The binder covers a mostly helical face of complexin-2 from Bacillota, where leucines and aromatic rings lie among charged side chains, with loops alongside. It is a 78-residue minibinder whose strands and two helices meet that surface. The effects described here come from structure prediction, so neither the poses nor the outcomes are measured, and real binding may differ.

Target sequence: MNKNVQIPTELFYNLLKYFYTEEPTEELYKEIKISLKNKLDQMVKHDLYTQFKTANSIQEREEARQKYLNKIGINDNFRW

Starting binder: NEYEEVDLNITLTKSDGKKIRIHYDGPVPKGQANSFLIAMIKRGIKKIEERGGDPERLEQIKELAELLMEIIKLAASQ

Computed backbone of the complex, before any changes:
């Protein structure tokens, strides 16, 4: 299935600069890396939350809930 | 060969709702915006190979490519 990837404009500009510039700076690389990690993190959290909300069984719901809590760093003592 | 020459206009939406248009004239992979991101990675690798290799740059590109590929896979999994 072909889907468009939604990315912040600033990230897209930085990707263009990095890959089309002969000698990109270390600062540009670090900024892109942080932005990509943040984007990916938000997408993973959304996907896991969606799995939790749409789980078809108690087992699937519990599995999705555990994955979501692990991703956001909540230990077992504070999980819901 | 998975590339084609295009005169591409891209509209990006900022977090405040403002739109930015980017004009790209050159090769892109056939397909959608995720194919264009893949083409950017391939271009970066090609530039490093043409310059005789740069281990630090190749490691940077590998890390960015891995992050981009995960983002693309999640977008396609809907």
């Amino acid at each position: 299935m072909n889907k468009n990837v939604q990315i912040p404009t600033e990230l897209f500009y930085n990707l263009l600069k990095y890959f089309y510039t002969e000698e990109p700076t270390e600062e540009l690389y670090k900024e892109i890396k942080i932005s990509l990690k943040n984007k990916l993190d938000q997408m993973v959290k959304h996907d896991l939350y969606t799995q939790f909300k749409t789980a078809n069984s108690i087992q699937e719901r519990e599995e999705a809930r555990q994955k979501y809590l692990n991703k956001i760093g909540i230990n077992d003592n504070f999980r819901w | 060969n998975e590339y084609e020459e295009v005169d591409l206009n891209i509209t990006l939406t900022k977090s405040d709702g403002k739109k930015i248009r980017i004009h790209y004239d050159g090769p892109v992979p056939k397909g959608q915006a995720n194919s264009f991101l893949i083409a950017m990675i391939k271009r970066g690798i090609k530039k490093i190979e043409e310059r005789g290799g740069d281990p630090e740059r190749l490691e940077q590109i590998k890390e960015l490519a891995e992050l981009l590929m995960e983002i693309i896979k999640l977008a396609a999994s809907q």

Each mutant is built on the running best and compared with it. Substitutions always refer to the binder.

## Mutant 1: Q32E and K47S

Both sites are in the binder's first helix. Gln32 has no steady partner, while Lys47 forms a salt bridge with target Glu22. Predicted binding with Q32E and K47S holds, and the starting design remains the running best. Neither new residue keeps a contact, which suggests that this salt bridge is dispensable.

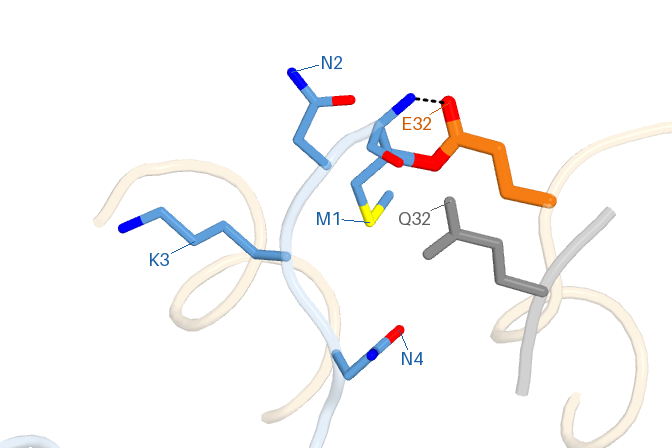
Q32E beside target Met1, Asn2, Lys3 and Asn4, with the old side chain in gray, the new one in orange and target residues in blue. In every panel, a dashed line is a polar contact in that particular model; the text goes by what most predictions agree on, which may be fewer bonds.

## Mutant 2: I22V and L68F

Ile22, on the second strand, touches target Phe12, and Leu68, in the second helix, rests against target Leu15 and Leu36. With I22V and L68F, the binder is predicted to perform like the running best, so neither is kept.

The pose shifts. Val22 meets target Tyr20, Phe68 only grazes target Ile7 and Leu36, and the first strand finds new partners. The binder seems to accommodate the changes by repositioning, with no net gain.

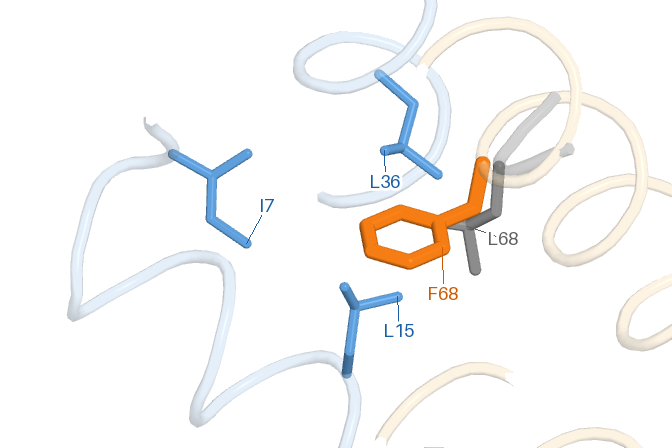
L68F with target Ile7, Leu15 and Leu36.

## Mutant 3: M40L and R51K

Met40, in the first helix, lies against target Leu16, Phe19 and Tyr20. Arg51, in a loop, forms salt bridges with target Glu22 and Glu23 and a hydrogen bond to the Glu22 backbone. M40L with R51K probably makes a better binder, according to the model, and both carry forward.

Leu40 exchanges target Leu16 for Leu15 while keeping the aromatic contacts, and Lys51 retains only the Glu22 bridge. Leucine, less flexible than methionine, may suit this hydrophobic patch, though the pair's effects cannot be separated.

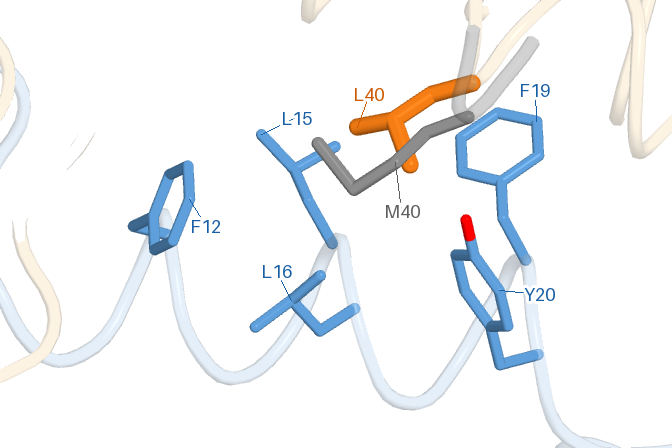
M40L with target Phe12, Leu15, Leu16, Phe19 and Tyr20.

## Mutant 4: L67E and A75R

In the second helix, Leu67 sits against target Leu36 and Lys37, and Ala75 brushes target Lys3, Val5 and Met43. The predicted verdict on L67E and A75R is much worse binding, and both are dropped. The model cannot place the binder reliably. Putting charges beside hydrophobic side chains is a plausible cause, but either substitution could be responsible.

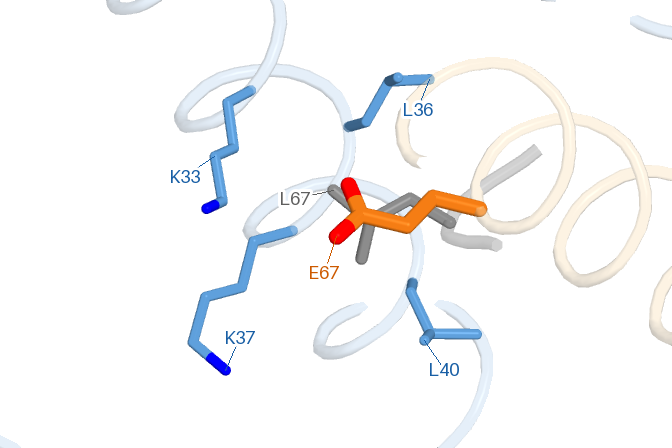
L67E with target Lys33, Leu36, Lys37 and Leu40.

## Mutant 5: A33T and L58V

Neither Ala33 in the first helix nor Leu58 in the second has a lasting target contact. After A33T and L58V, the modelled interface is plausibly more stable, and this becomes the running best.

Thr33 hydrogen-bonds to target Asn4 and the Val5 backbone, and nestles against Val5 and Ile7. Threonine's hydroxyl and methyl groups suit a loop offering both polar and greasy partners. Val58 stays out of contact, making Thr33 the likelier contributor, although it is not tested alone.

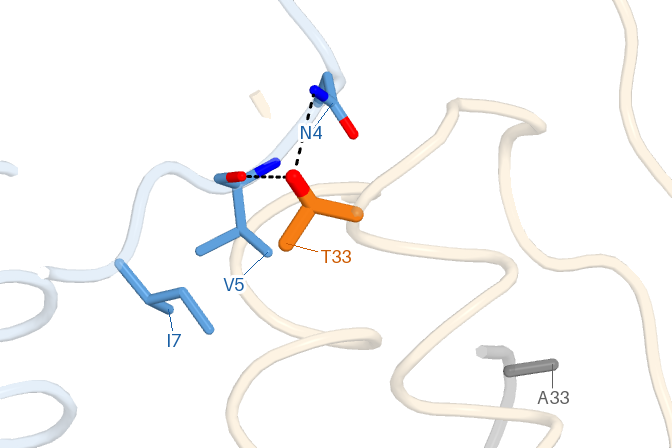
A33T with target Asn4, Val5 and Ile7, the old binder laid onto the new pose.

## Mutant 6: E63D

Glu63, in the second helix, hydrogen-bonds to target Tyr29 and lies along target Lys33, forming a salt bridge with it. E63D seems to help predicted binding and is carried forward.

Asp63 keeps the hydrogen bond and the bridge but no longer lies along the lysine. Elsewhere, binder Lys47 loses a hydrogen bond to the backbone of target Thr21. The gain belongs to this substitution, perhaps because a shorter side chain gives up less freedom to make the same polar contacts.

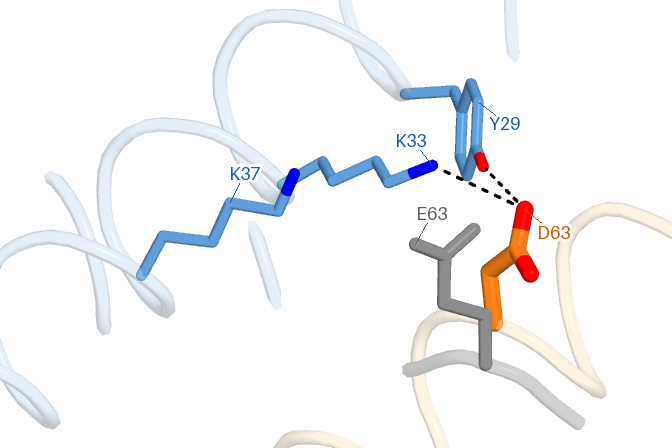
E63D with target Tyr29, Lys33 and Lys37.

## Mutant 7: Q32P

Gln32, at the start of the first helix, now lightly touches target Asn4. Computed binding with Q32P is about unchanged, and the running best stands.

Pro32 sits more fully against Asn4, and proline is often tolerated in a helix's first turn. Polar contacts appear with target Lys3, Asn4 and Glu22, while some packing against target Leu15 and Phe19 disappears. These changes may cancel.

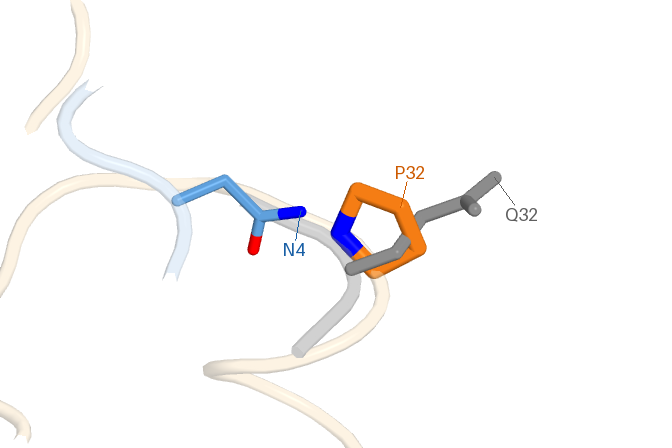
Q32P beside target Asn4.

## Mutant 8: L40Y and I71Q

Binder Leu40 touches target Leu15 and Phe19. Ile71, in the second helix, is surrounded by target Val5, Leu36, Lys39, Leu40 and Met43. With L40Y and I71Q, the binder is predicted to fall far short of the running best, and the pair is discarded.

No dependable pose emerges. Tyrosine may crowd the first site, and glutamine brings a polar amide into the largely hydrophobic second one. Either could account for the result.

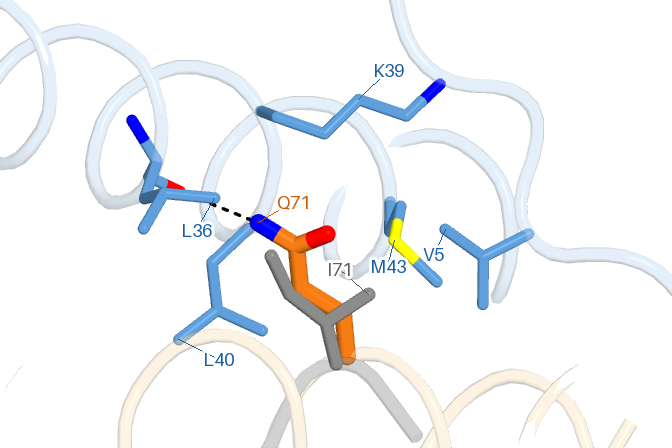
I71Q with target Val5, Leu36, Lys39, Leu40 and Met43.

## Mutant 9: T33M and Q60K

Thr33 contacts target Asn4, Val5 and Ile7. Gln60, in the second helix, hydrogen-bonds to target Tyr18 and Glu26 and leans on Tyr29. The model rates T33M with Q60K as probably neutral, and neither is kept.

Met33 loses the bond to the Val5 backbone but keeps the packing and reaches target Phe12. Lys60 trades its hydrogen bonds for a salt bridge with Glu26. Extra hydrophobic contact may compensate for the missing hydroxyl at position 33.

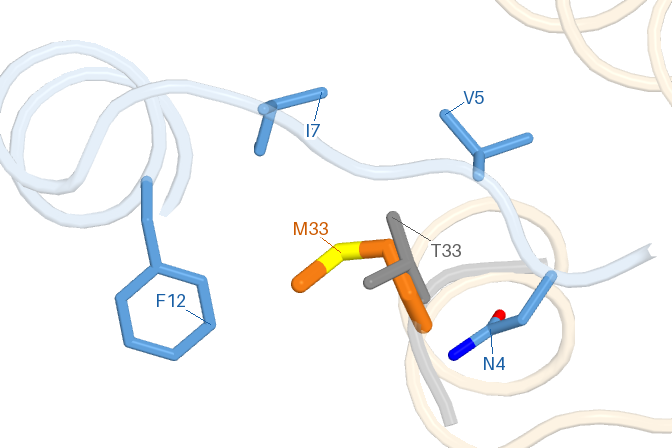
T33M with target Asn4, Val5, Ile7 and Phe12.

## Mutant 10: L40F and L67K

Binder Leu40 rests on target Leu15 and Phe19, and binder Leu67 on target Leu36 and Lys37. For L40F and L67K, the computed verdict is a steep decline, so both leucines stay.

The binder's placement becomes uncertain. This echoes the earlier mutants with a ring at 40 or a charge at 67, but none of them isolates either change.

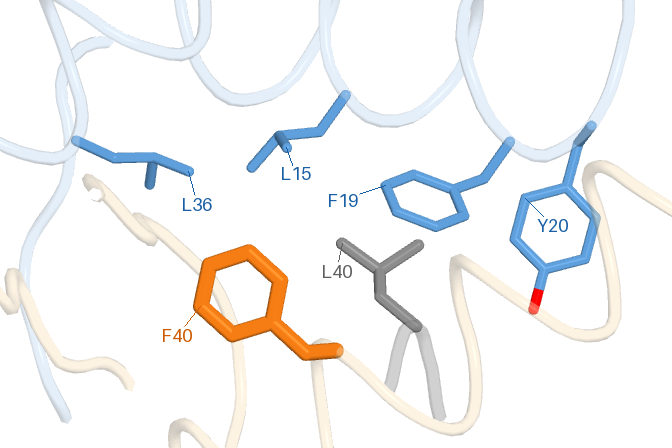
L40F with target Leu15, Phe19, Tyr20 and Leu36, the mutant laid onto the earlier design's pose.

## Mutant 11: L74I

Leu74, near the end of the second helix, meets target Met43 and Val44. After L74I, the modelled interface is plausibly far less stable, and the substitution is rejected.

Ile74 retains only Met43. Isoleucine branches closer to the backbone, which may shorten its reach and suit the helix less well. The lost contact alone hardly explains so large a drop.

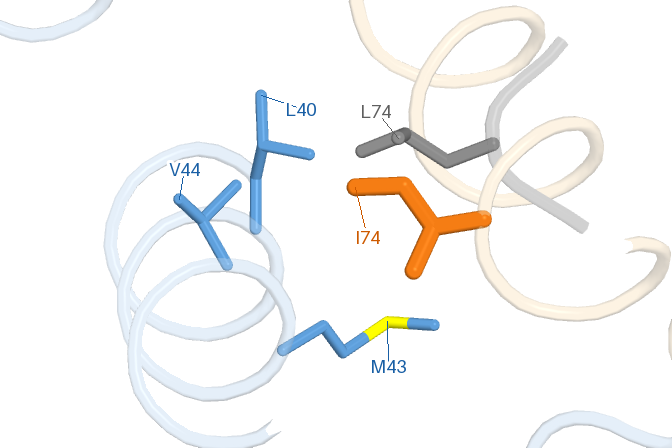
L74I with target Leu40, Met43 and Val44.

## Mutant 12: S15K

Ser15 lies in a binder loop with no steady target partner. S15K seems to hurt predicted binding and is not kept. Lys15 makes no contact either, though the backbone of binder Asn34 loses its hydrogen bond to target Asn4. The contacts do not explain how the loop change causes this.

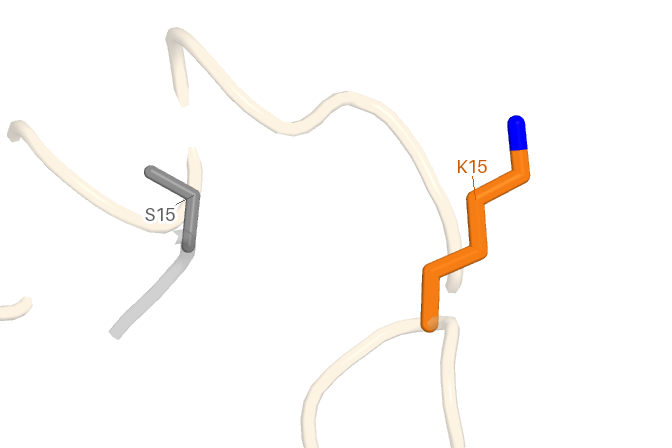
S15K, the old binder laid onto the new pose, with no target residue close enough to draw.

## Mutant 13: G31V, L40E and R43Y

Gly31, in the loop before the first helix, grazes target Asn4. Binder Leu40 touches target Leu15 and Phe19, while Arg43, in the same helix, lies against target Phe19 and Tyr20 and hydrogen-bonds to the Phe19 backbone. Predicted binding with G31V, L40E and R43Y worsens sharply, and all are dropped.

Glu40 keeps the same neighbors, placing a charge against hydrophobic groups. Tyr43 holds only Tyr20, Val31 has no steady contact, and binder Thr33 lets go of target Val5 and Ile7. Any of these could contribute.

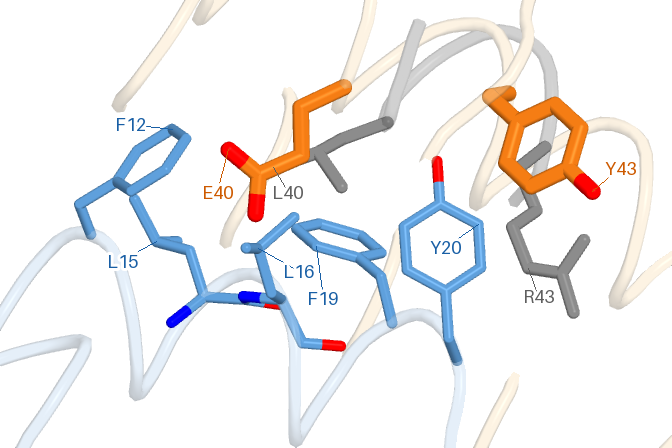
L40E and R43Y with target Phe12, Leu15, Leu16, Phe19 and Tyr20.

## Mutant 14: I61V and A75P

In the second helix, Ile61 presses against target Tyr18, and Ala75 skims target Lys3, Val5 and Met43. With I61V and A75P, the binder is expected to underperform the running best, which stays in place.

Val61 scarcely reaches Tyr18, and Pro75 only brushes target Met43 and Asp47. Binder Thr33 and Asn34 also lose contacts with the target's N-terminal loop. Thinner packing and a helix disturbed by proline are both plausible causes.

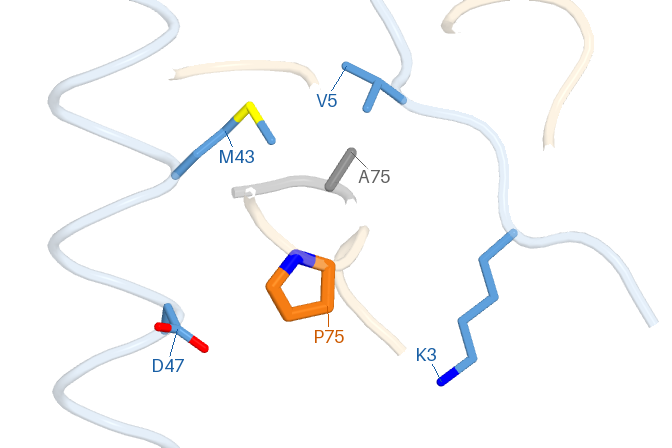
A75P with target Lys3, Val5, Met43 and Asp47.

## Mutant 15: V6L, Y24F and Q32P

Val6 and Tyr24, on the binder's strands, have no steady target contacts, and Gln32 just reaches target Asn4. Together, V6L, Y24F and Q32P are probably neutral for predicted binding, and none carries forward.

Leu6 and Phe24 remain out of contact, while Pro32 grazes target Asn2 and Asn4. Conservative changes off the interface appear tolerable here, despite some lost contacts along the first helix.

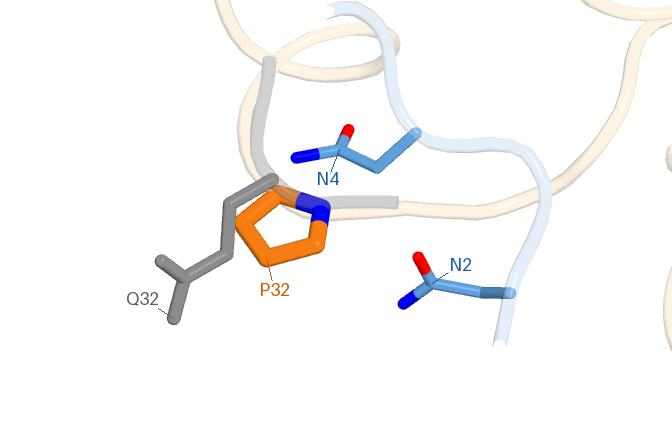
Q32P with target Asn2 and Asn4.

## Mutant 16: Q32P, A65I and S77Q

Gln32 lightly touches target Asn4, while Ala65 and Ser77, in the second helix, have no regular partners. The predicted verdict on Q32P, A65I and S77Q is improved binding, and all join the running best.

Pro32 only brushes Asn4, Ile65 and Gln77 stay off the target, and binder Ile71 loses touch with target Leu36. These contacts do not explain the gain. Q32P alone is neutral, so the other substitutions or the combination may act through the binder's own fold.

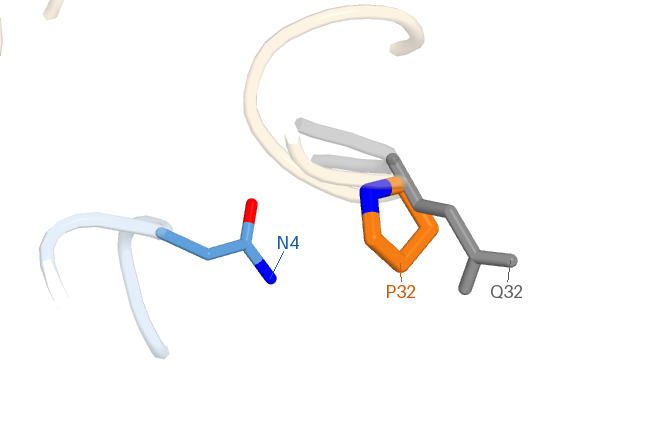
Q32P next to target Asn4.

## Mutant 17: P32E and T33A

Pro32 grazes target Asn4. Thr33 hydrogen-bonds with Asn4 and the backbone of target Val5, and rests against Val5 and Ile7. After P32E and T33A, the modelled interface is plausibly less stable, so neither is kept.

Both new residues lack steady contacts, and binder Asn34 loses its hold on target Lys3 and Asn4. Glu32 also appears in an earlier neutral mutant, so suspicion falls mainly on alanine, probably too small to grip this loop.

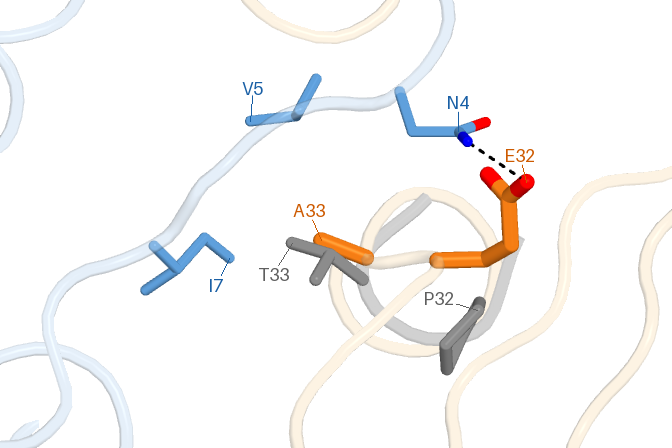
T33A and P32E with target Asn4, Val5 and Ile7.

## Mutant 18: D63E and I72L

Asp63 hydrogen-bonds to target Tyr29 and forms a salt bridge with target Lys33. Ile72, in the same helix, has no steady contact. D63E with I72L seems to hurt predicted binding, and both are dropped.

Glu63 keeps the polar contacts and again lies along Lys33, but binder Arg57 loses hydrogen bonds to the backbone of target Tyr18 and Thr21. The result fits the earlier preference for aspartate, although Leu72, still off the target, may contribute.

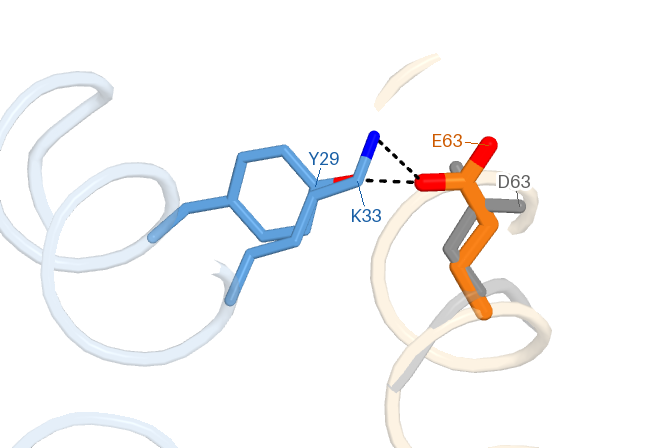
D63E with target Tyr29 and Lys33.

## What this target wants

The best design overall is mutant 16, carrying Q32P, A33T, M40L, R51K, L58V, E63D, A65I and S77Q. It is predicted to bind far better than the starting design, with a confidently modelled interface.

Final binder: NEYEEVDLNITLTKSDGKKIRIHYDGPVPKGPTNSFLIALIKRGIKKIEEKGGDPERVEQIKDLIELLMEIIKLAAQQ

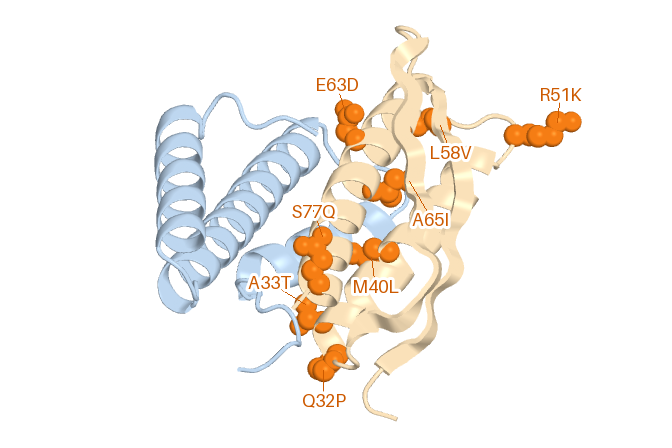
The final complex, with the target in pale blue, the binder in pale orange and side chains that differ from the start as orange spheres.

The predictions favor hydrophobic side chains on both binder helices. Phe36 and Leu40 cover the patch formed by target Phe12, Leu15, Leu16 and Phe19. Ile61, Leu64, Leu67, Leu68, Ile71 and Leu74 follow the surface from target Tyr18 and Phe19 past Leu36 to Met43. Shape appears to matter too, since even isoleucine at 74 is predicted to be very costly.

Around these contacts, the predictions favor a side chain at binder position 33 that reaches target Val5 and Ile7, such as threonine or perhaps methionine, with binder Asn34 bonding to the same loop. Aspartate is preferred to glutamate at 63, facing target Tyr29 and Lys33. Binder Arg43 and Arg57 supply hydrogen bonds to the target backbone, while the salt bridge from binder Lys47 looks optional.

The predictions argue against rings or a negative charge at binder position 40, either charge at 67, glutamine at 71, and arginine or proline at 75, though each of these warnings comes from mutants with more than one substitution. They also disfavor lysine at 15, a reminder that positions away from the target can still affect modelled binding.